The starting design is an antibody Fv that sits against a largely helical face of a Roadblock/LC7 domain-containing protein from Flavobacteriaceae.

Target: MPKPIDLDALIEDIDVECGFIFDSDGVLEESMYLDLSENFAAMSSMITTMCREIAEDFELGEIDNIILNAQSGLFVVKKVEEDRYLGVVTYDSSKLALIHRRLQSLFQETEA

Starting design: VH: QITLKESGPTLVKPTQTLTLTCTFSGFSLNFDVTQDSWIRQPPGKALEWLASIFWSDIKAYNPSLKSRLTVTKDTSKNQVVLTMTNMDPVDTATYYCARLDLDGSFYWGQGTLVTVSS VL: DIQMTQSPSSLSTSVGDRVTITCRASQDIIFLVAWYQQKPGKAPKLLIYDASKLQSGVASRFSGSGSGTDFTFTISSLQPEDVATYFCQQDKSKSLTFGQGTKLEIK

A model of the two together, with the target as the first chain:
């Protein structure tokens, strides 16, 4: 059973514009404050798959996260389980460290 | 392994403009994602944040001092520069630069004492 | 701005004693608090970040805990070299703010 993610609480804590949860097949699990969320889940799964293939080819190991830094904001994808990803969007790039540290705190491996 | 060093004048007359430079040496491997800050401490008093500049060139200023402060960076020189106008004797303090990296670690310079007196 | 209210403002205790210092944030800062030690004439030294993570090279007698608005810094067994002023600091907002400090002395 996948761990529950309180997406509303996460978005409020780090004050990002939206968030969504998807799998490697592009199936949306949940979204918050995002129009066309199923389309974004599909596109994000394609990006995640291509990044995973690149990491494999360069022998970088398992993908932990993907960070898209654009002129007016950030799109961050965090791998939360083997086939489960969390995406967040912000228009404030100064929040990258906050997002990174919060996501690492929520999803670090602790149940060995 | 990053080192920060503040440089600039140690004595400034009232009304003059203070310019301080923070020079970074060494490096971080966190995709150069940083928040660089200027913080001062008057003798015997608490630390007071002045300004920050982020890796994305977003800037933030202490609201009570905003009209007097400008922070910029020169990535080719690994420098962050603070300018503070209309200095007054109450601005006498040790001025620090500090860097917050992606993982939450903070690195501080040794500080430079700036005395404002006639 | 997020205000950090630190207590006590000064503390005098004996070598080997347990020391506890608290900070309260004026709003929820999750875990985004750091604790510093500062000796006279020196820059602040980071001891604890993200509420509870020990900075590399820092002695294990130092620890931190808390979340939300209430945070605690602890020295499990005070040593003579721990005489200093201790500060908390939040970095959830772009406006970094600091507690007013706790001056720690040995009786």
């Amino acid at each position: 059973m996948p761990k529950p993610i309180d997406l509303d609480a996460l978005i409020e804590d780090i004050d990002v514009e939206c968030g969504f949860i998807f799998d490697s097949d592009g199936v949306l699990e949940e979204s918050m404050y995002l129009d066309l969320s199923e389309n974004f889940a599909a596109m994000s799964s394609m990006i995640t798959t291509m990044c995973r293939e690149i990491a494999e080819d360069f022998e970088l190991g398992e993908i932990d996260n993907i960070i898209l830094n654009a002129q007016s904001g950030l799109f961050v994808v965090k791998k939360v389980e083997e086939d489960r990803y969390l995406g967040v969007v912000t228009y404030d790039s100064s929040k990258l460290a906050l997002i990174h540290r919060r996501l690492q705190s929520l999803f670090q491996e602790t149940e060995a | 392994q990053i080192t920060l060093k503040e440089s600039g004048p140690t004595l400034v007359k009232p009304t003059q403009t203070l310019t301080l430079t923070c020079t970074f040496s060494g490096f971080s491997l966190n995709f150069d994602v940083t928040q660089d800050s200027w913080i001062r401490q008057p003798p015997g008093k608490a630390l007071e944040w002045l300004a920050s500049i982020f890796w994305s060139d977003i800037k933030a200023y202490n609201p009570s001092l905003k009209s007097r402060l400008t922070v910029t960076k020169d990535t080719s020189k690994n420098q962050v520069v603070l300018t503070m106008t209309n200095m007054d004797p109450v601005d006498t303090a040790t001025y620090y630069c500090a860097r917050l990296d992606l993982d939450g670690s903070f690195y501080w310079g040794q500080g430079t004492l700036v005395t404002v007196s006639s | 701005d997020i205000q950090m209210t630190q207590s006590p403002s000064s503390l005098s205790t004996s070598v080997g004693d347990r020391v506890t210092i608290t900070c309260r944030a004026s709003q929820d800062i999750i875990f985004l608090v750091a604790w510093y030690q500062q000796k006279p004439g020196k820059a602040p030294k980071l001891l604890i970040y993200d509420a509870s993570k020990l900075q590399s090279g820092v002695a294990s007698r130092f620890s931190g805990s808390g979340s939300g608005t209430d945070f605690t810094f602890t020295i499990s067994s005070l040593q003579p070299e721990d005489v200093a002023t201790y500060f908390c600091q939040q970095d959830k907002s772009k406006s970094l703010t600091f507690g007013q400090g706790t001056k720690l002395e040995i009786k």

Binder residues are marked HC (heavy chain) or LC (light chain) and numbered sequentially along each chain; unmarked residues are the target's. The heavy loops cover S93 to H100, while the light loops meet L98, R102 and the charges of D92 and R101. Nothing here is measured: both structures and outcomes come from a prediction model. Each step alters the reference, the best design so far.

## Step 1: HC 55 and 56

HC W55 rests on N69, L74, S93 and L96, and HC S56 hydrogen-bonds to S93. What do HC W55Y and HC S56D do?

Predicted binding is weaker, and the model cannot place the antibody reliably. Neither replacement can be blamed individually.

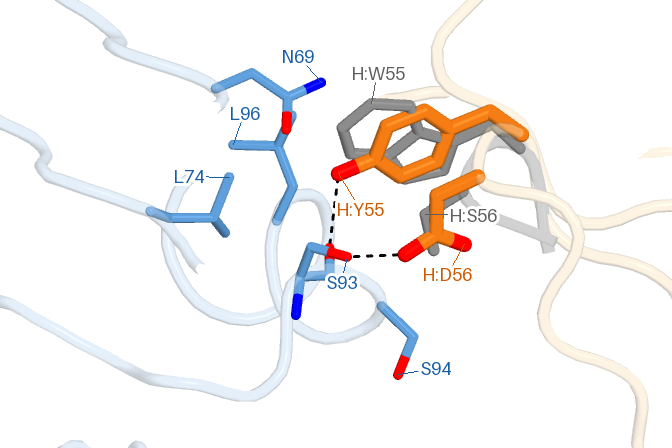
HC W55Y and HC S56D near N69, L74, S93, S94 and L96, with old side chains gray, new ones orange and target residues blue. Each close-up shows one of several predicted models, with close polar atoms joined by dashes; the text follows the consensus of the predictions, so the two can differ.

## Step 2: HC 102 and 103, LC 50

HC L102 touches L96, A97 and H100, HC D103 hydrogen-bonds to H100, and LC D50 forms a salt bridge with R101. How do HC L102Y, HC D103I and LC D50Y fare?

Computed binding goes down sharply, leaving no dependable pose. Removing acids that partner H100 and R101 is a plausible cause.

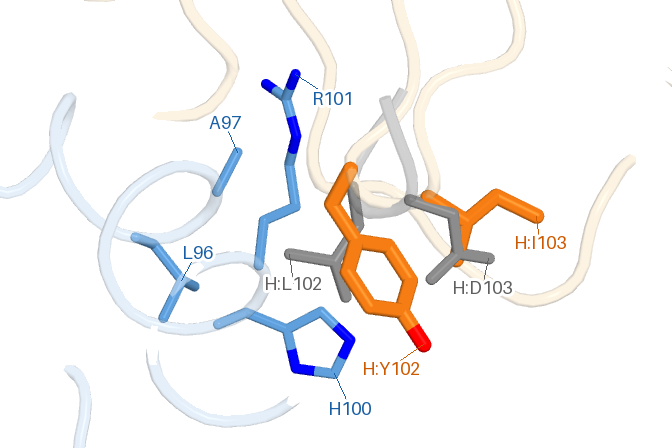
HC L102Y and HC D103I, overlaid on the earlier pose beside L96, A97, H100 and R101.

## Step 3: HC 35 and 59, LC 95

Do HC Q35E, HC K59E and LC S95P matter, when none of the old residues steadily touches the target?

The variant is far less likely to bind, by the model, and its placement is uncertain. Contacts don't explain this; altered loop shapes might.

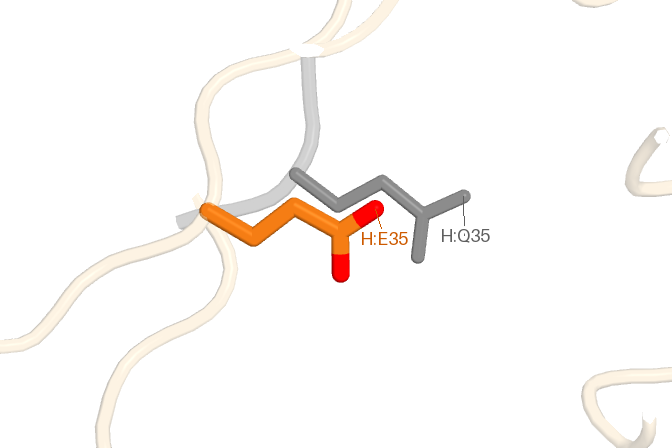
HC Q35E, with no target residue close enough to draw.

## Step 4: HC 33 and 102, LC 30

HC V33 touches L96, HC L102 lies on L96, A97 and H100, and LC I30 meets D13 and R102. What follows from HC V33L, HC L102R and LC I30K?

This is a much poorer predicted binder, with no settled pose. New positive charges probably suit neither the nonpolar patch nor the nearby target arginines.

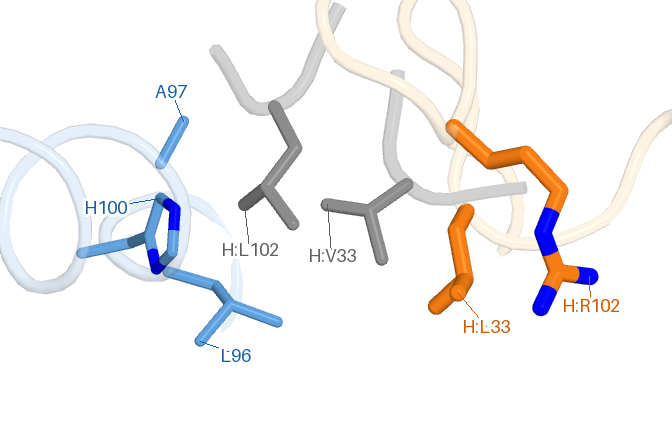
HC L102R and HC V33L, overlaid on the earlier pose beside L96, A97 and H100.

## Step 5: HC 58 and 102, LC 31

HC I58 grazes D92, S93 and S94, HC L102 covers L96, A97 and H100, and LC F31 lies against R101, R102 and S105. What about HC I58T, HC L102M and LC F31E?

Computed binding goes up, and this becomes the reference. HC T58 settles on S94, HC M102 keeps the leucine's partners, and LC E31 gains a salt bridge to R102 and a hydrogen bond to S105. HC S56 now touches S93 without its hydrogen bond. Charge pairing may help, though the replacements share the credit.

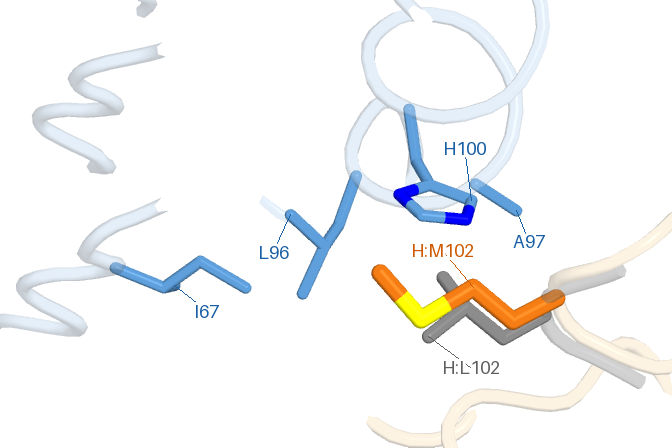
HC L102M among I67, L96, A97 and H100.

## Step 6: LC 32

LC L32 touches L98. What does an aromatic ring, LC L32F, do here?

Predicted binding is much stronger, and the replacement is kept. The ring spans L98, R101 and R102, and LC K92 now reaches L98 too. Phenylalanine likely fills space along the arginines' hydrocarbon stems that leucine leaves open.

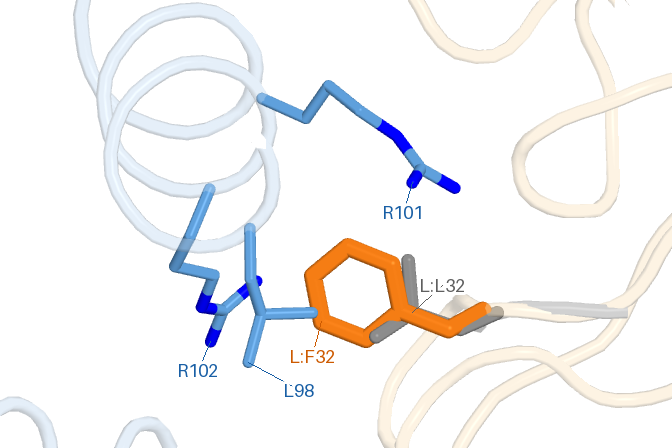
LC L32F beside L98, R101 and R102.

## Step 7: HC 56

HC S56 rests against S93. Does HC S56N make a difference?

Computed binding is about the same, so the reference stands. Asparagine also reaches S94, and HC V33 picks up A97, but these additions apparently count for little.

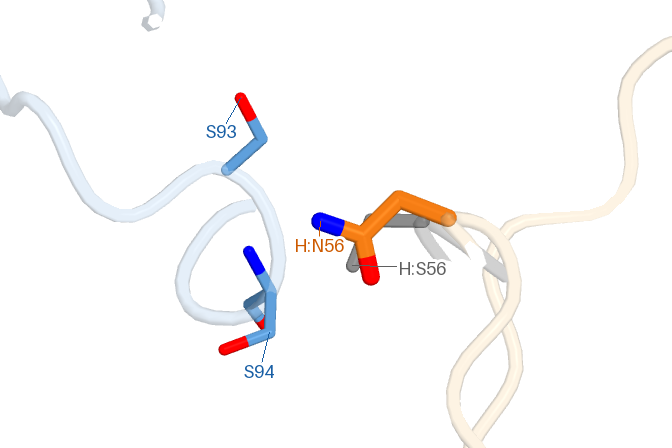
HC S56N beside S93 and S94.

## Step 8: HC 54 and 104

HC F54 leans on S94, and HC G104 only brushes R101. What comes of enlarging both, with HC F54W and HC G104S?

The result is a poorer predicted binder. Tryptophan still meets S94, and new hydrogen bonds join HC S104 to R101 and LC K94 to S94. However, HC W55 loses a hydrogen bond to the S93 backbone, HC M102 leaves A97 and LC K92 leaves L98, suggesting that the bulk shifts the fit.

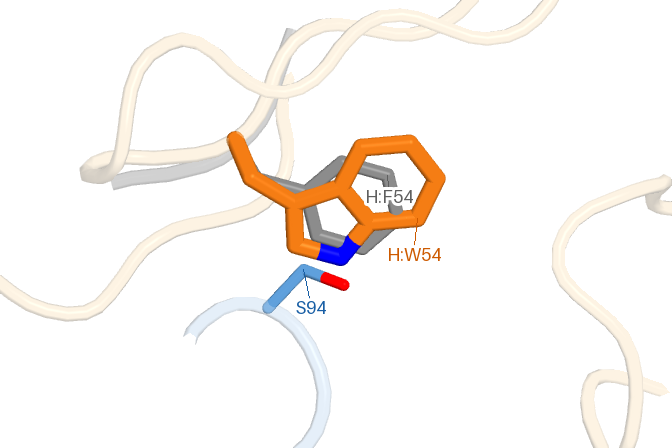
HC F54W beside S94.

## Step 9: HC 55

HC W55 covers N69, L74, S93 and L96 and hydrogen-bonds to the S93 backbone. What does HC W55Y do alone?

Predicted binding holds roughly level, and tryptophan stays. Tyrosine keeps S93, L96 and the backbone bond, so the lost contacts with N69 and L74 seem dispensable.

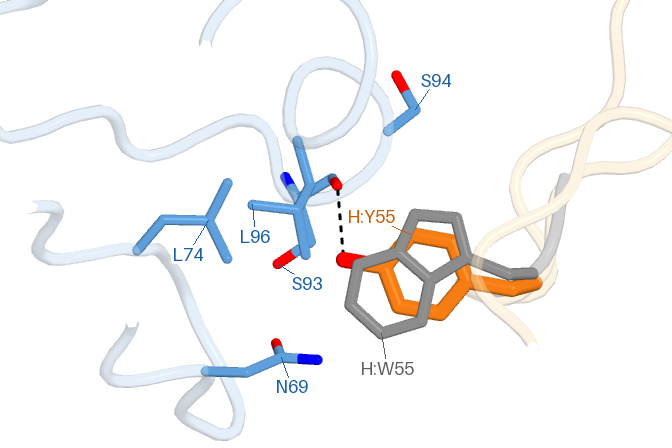
HC W55Y near N69, L74, S93, S94 and L96.

## Step 10: HC 104, LC 30

HC G104 skims R101, while LC I30 touches D13 and R102. What happens with HC G104Y and LC I30Y?

Computed binding falls steeply. The tyrosines lie against those same partners and LC D28 escapes the like charge of D13, but LC K92 loses L98 and a hydrogen bond to the D13 backbone. The rings may push the light chain out of position.

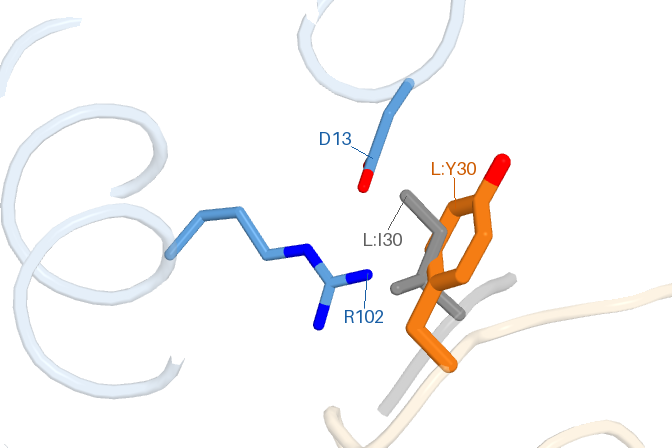
LC I30Y beside D13 and R102.

## Step 11: HC 100, LC 50

HC L100 hardly reaches R101, whereas LC D50 forms a salt bridge with it. Where do HC L100V and LC D50Y lead?

Predicted binding is far weaker, with no reliable placement. As in step 2, losing that salt bridge is a suspect, though neither step isolates it.

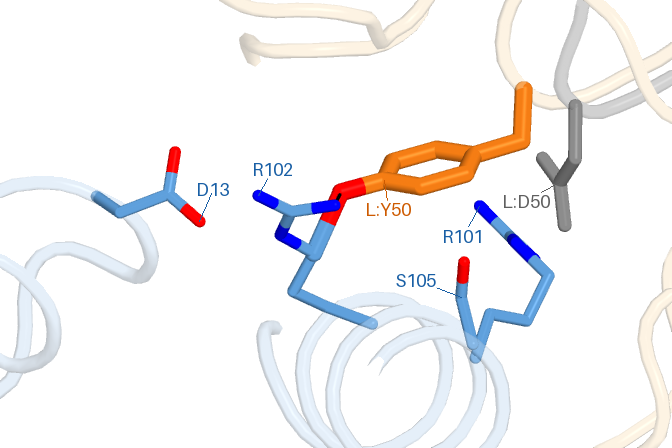
LC D50Y near D13, R101, R102 and S105.

## Step 12: HC 58 and 103, LC 94

HC T58 touches S94, HC D103 hydrogen-bonds to H100, and LC K94 pairs with D92. How about HC T58M, HC D103Q and LC K94R?

By the model, binding is much less likely. Arginine preserves the salt bridge, but HC M58 and HC Q103 scarcely reach the target. HC S56 also loses S93, and LC K92 loses D13 and L98. The shorter polar side chains probably seat the loops better.

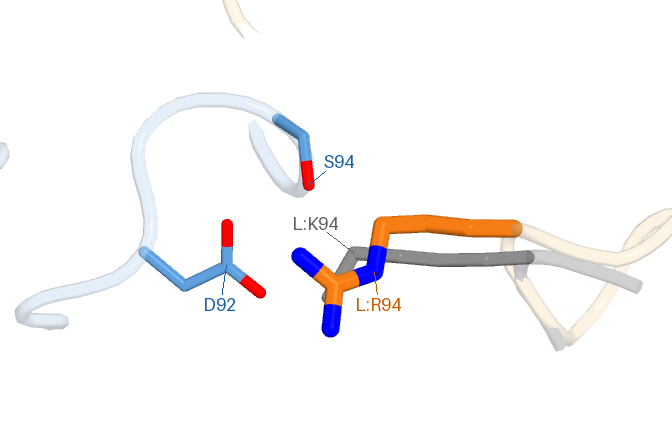
LC K94R beside D92 and S94.

## Step 13: HC 56 and 106

HC S56 touches S93, and HC F106 has no lasting target contact. What do HC S56D and HC F106W bring?

They give a better predicted binder, and both join the reference. HC D56 nestles against S93 and S94, hydrogen-bonding to the former and to the latter's backbone, which may outweigh repulsion from D92. LC K94 gains a hydrogen bond to S94, and LC E31 presses against R102. HC W106 makes no steady contact but could act indirectly.

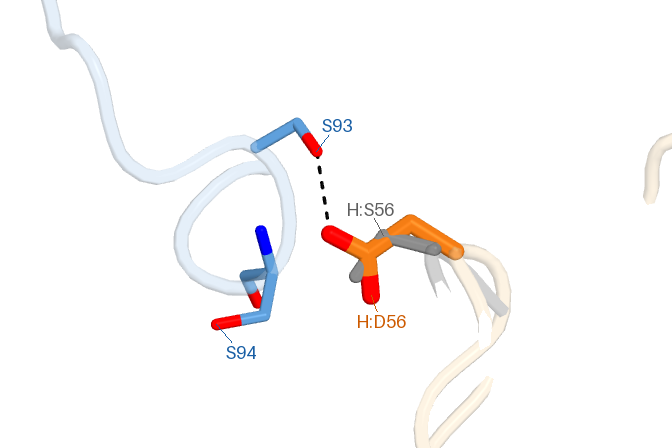
HC S56D beside S93 and S94.

## Step 14: HC 104, LC 94

HC G104 grazes R101, and LC K94 bonds with D92 and S94. How do HC G104Y and LC K94R combine?

Computed binding drops a long way. Arginine keeps both bonds and tyrosine finds no steady partner, while HC M102 loses A97 and LC E31 sits less snugly on R102. With steps 8 and 10, this hints that HC 104 needs glycine's smallness or flexibility.

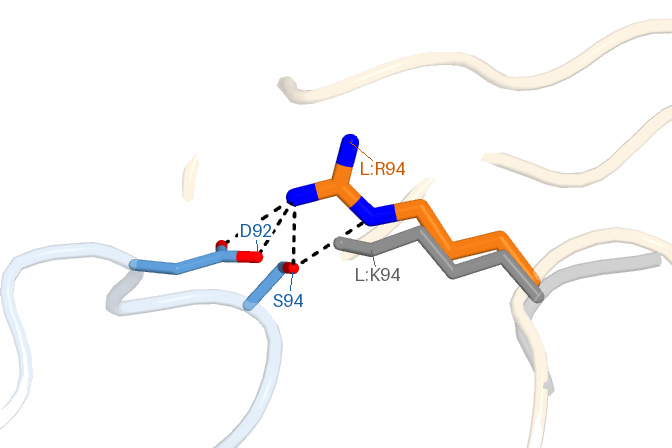
LC K94R near D92 and S94.

## Step 15: HC 58 and 102, LC 31

HC T58 meets S94, HC M102 covers L96, A97 and H100, and LC E31 bonds with R102 and S105. What if HC T58I and HC M102L restore the original residues alongside LC E31H?

The design is a far poorer predicted binder. Isoleucine makes only glancing contact, leucine misses L96, and histidine touches R102 without either of glutamate's bonds. These losses plausibly add up.

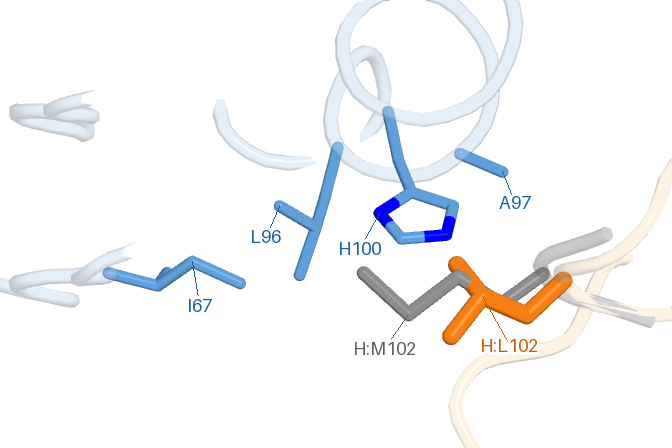
HC M102L among I67, L96, A97 and H100.

## Step 16: HC 56 and 102, LC 31

HC D56 hydrogen-bonds to S93 and S94, HC M102 spans L96, A97 and H100, and LC E31 holds R102 and S105. What of HC D56N, HC M102L and LC E31I?

Predicted binding weakens. Leucine keeps methionine's partners, but asparagine lacks the hydrogen bonds, isoleucine hardly engages, and LC K92 releases the D13 backbone. The lost polar bonds seem the likelier cause.

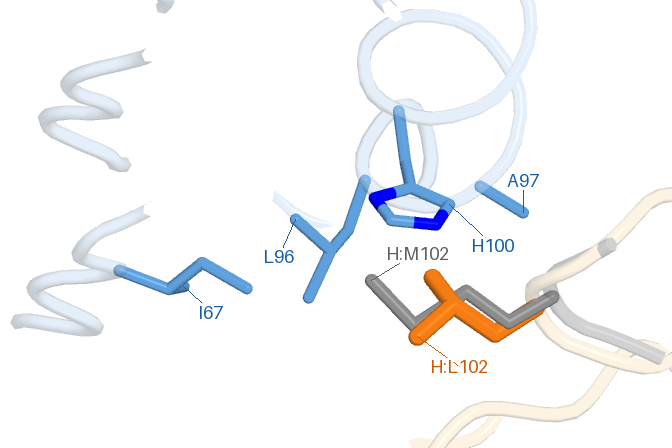
HC M102L near I67, L96, A97 and H100.

## Step 17: HC 33, LC 31

HC V33 touches L96, and LC E31 bonds with R102 and S105. How do HC V33M and LC E31Y compare?

Computed binding goes down. Methionine keeps L96, HC T34 gains A97, and tyrosine lies on R102 and S105, hydrogen-bonding to S105 and the R101 backbone. These contacts may not repay the missing salt bridge.

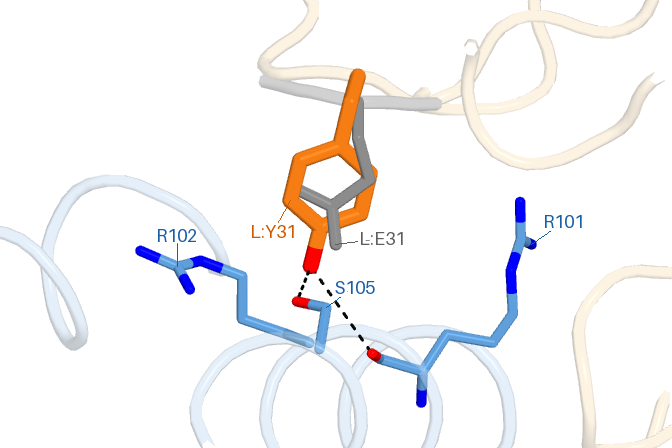
LC E31Y beside R101, R102 and S105.

## What the target wants

The best design is the reference from step 13, a far better predicted binder than the start, with a confidently modelled interface. It carries HC S56D, HC I58T, HC L102M, HC F106W, LC F31E and LC L32F.

Final design: VH: QITLKESGPTLVKPTQTLTLTCTFSGFSLNFDVTQDSWIRQPPGKALEWLASIFWDDTKAYNPSLKSRLTVTKDTSKNQVVLTMTNMDPVDTATYYCARLDMDGSWYWGQGTLVTVSS VL: DIQMTQSPSSLSTSVGDRVTITCRASQDIIEFVAWYQQKPGKAPKLLIYDASKLQSGVASRFSGSGSGTDFTFTISSLQPEDVATYFCQQDKSKSLTFGQGTKLEIK

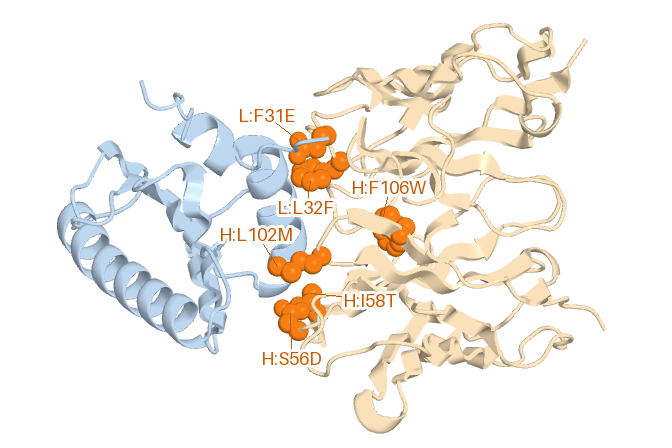
The final complex, with the target pale blue, the binder pale orange and side chains that differ from the start as orange spheres.

The predictions favor phenylalanine at LC 32 against L98, R101 and R102, the only gain traced to a single replacement. Around it they favor acids: LC E31 for R102, LC D50 alongside the untested LC D91 for R101, and HC D103 for H100. The L96 and A97 patch suits a flexible nonpolar residue at HC 102, with tryptophan or tyrosine at HC 55. S93 and S94 suit short polar residues, HC D56 and HC T58, while LC K94 pairs with D92.

On the less direct evidence of combined replacements, the predictions disfavor removing those acids, adding positive charge at HC 102 or LC 30, and enlarging HC G104. Extra contacts alone do not ensure stronger predicted binding, especially when they displace existing ones.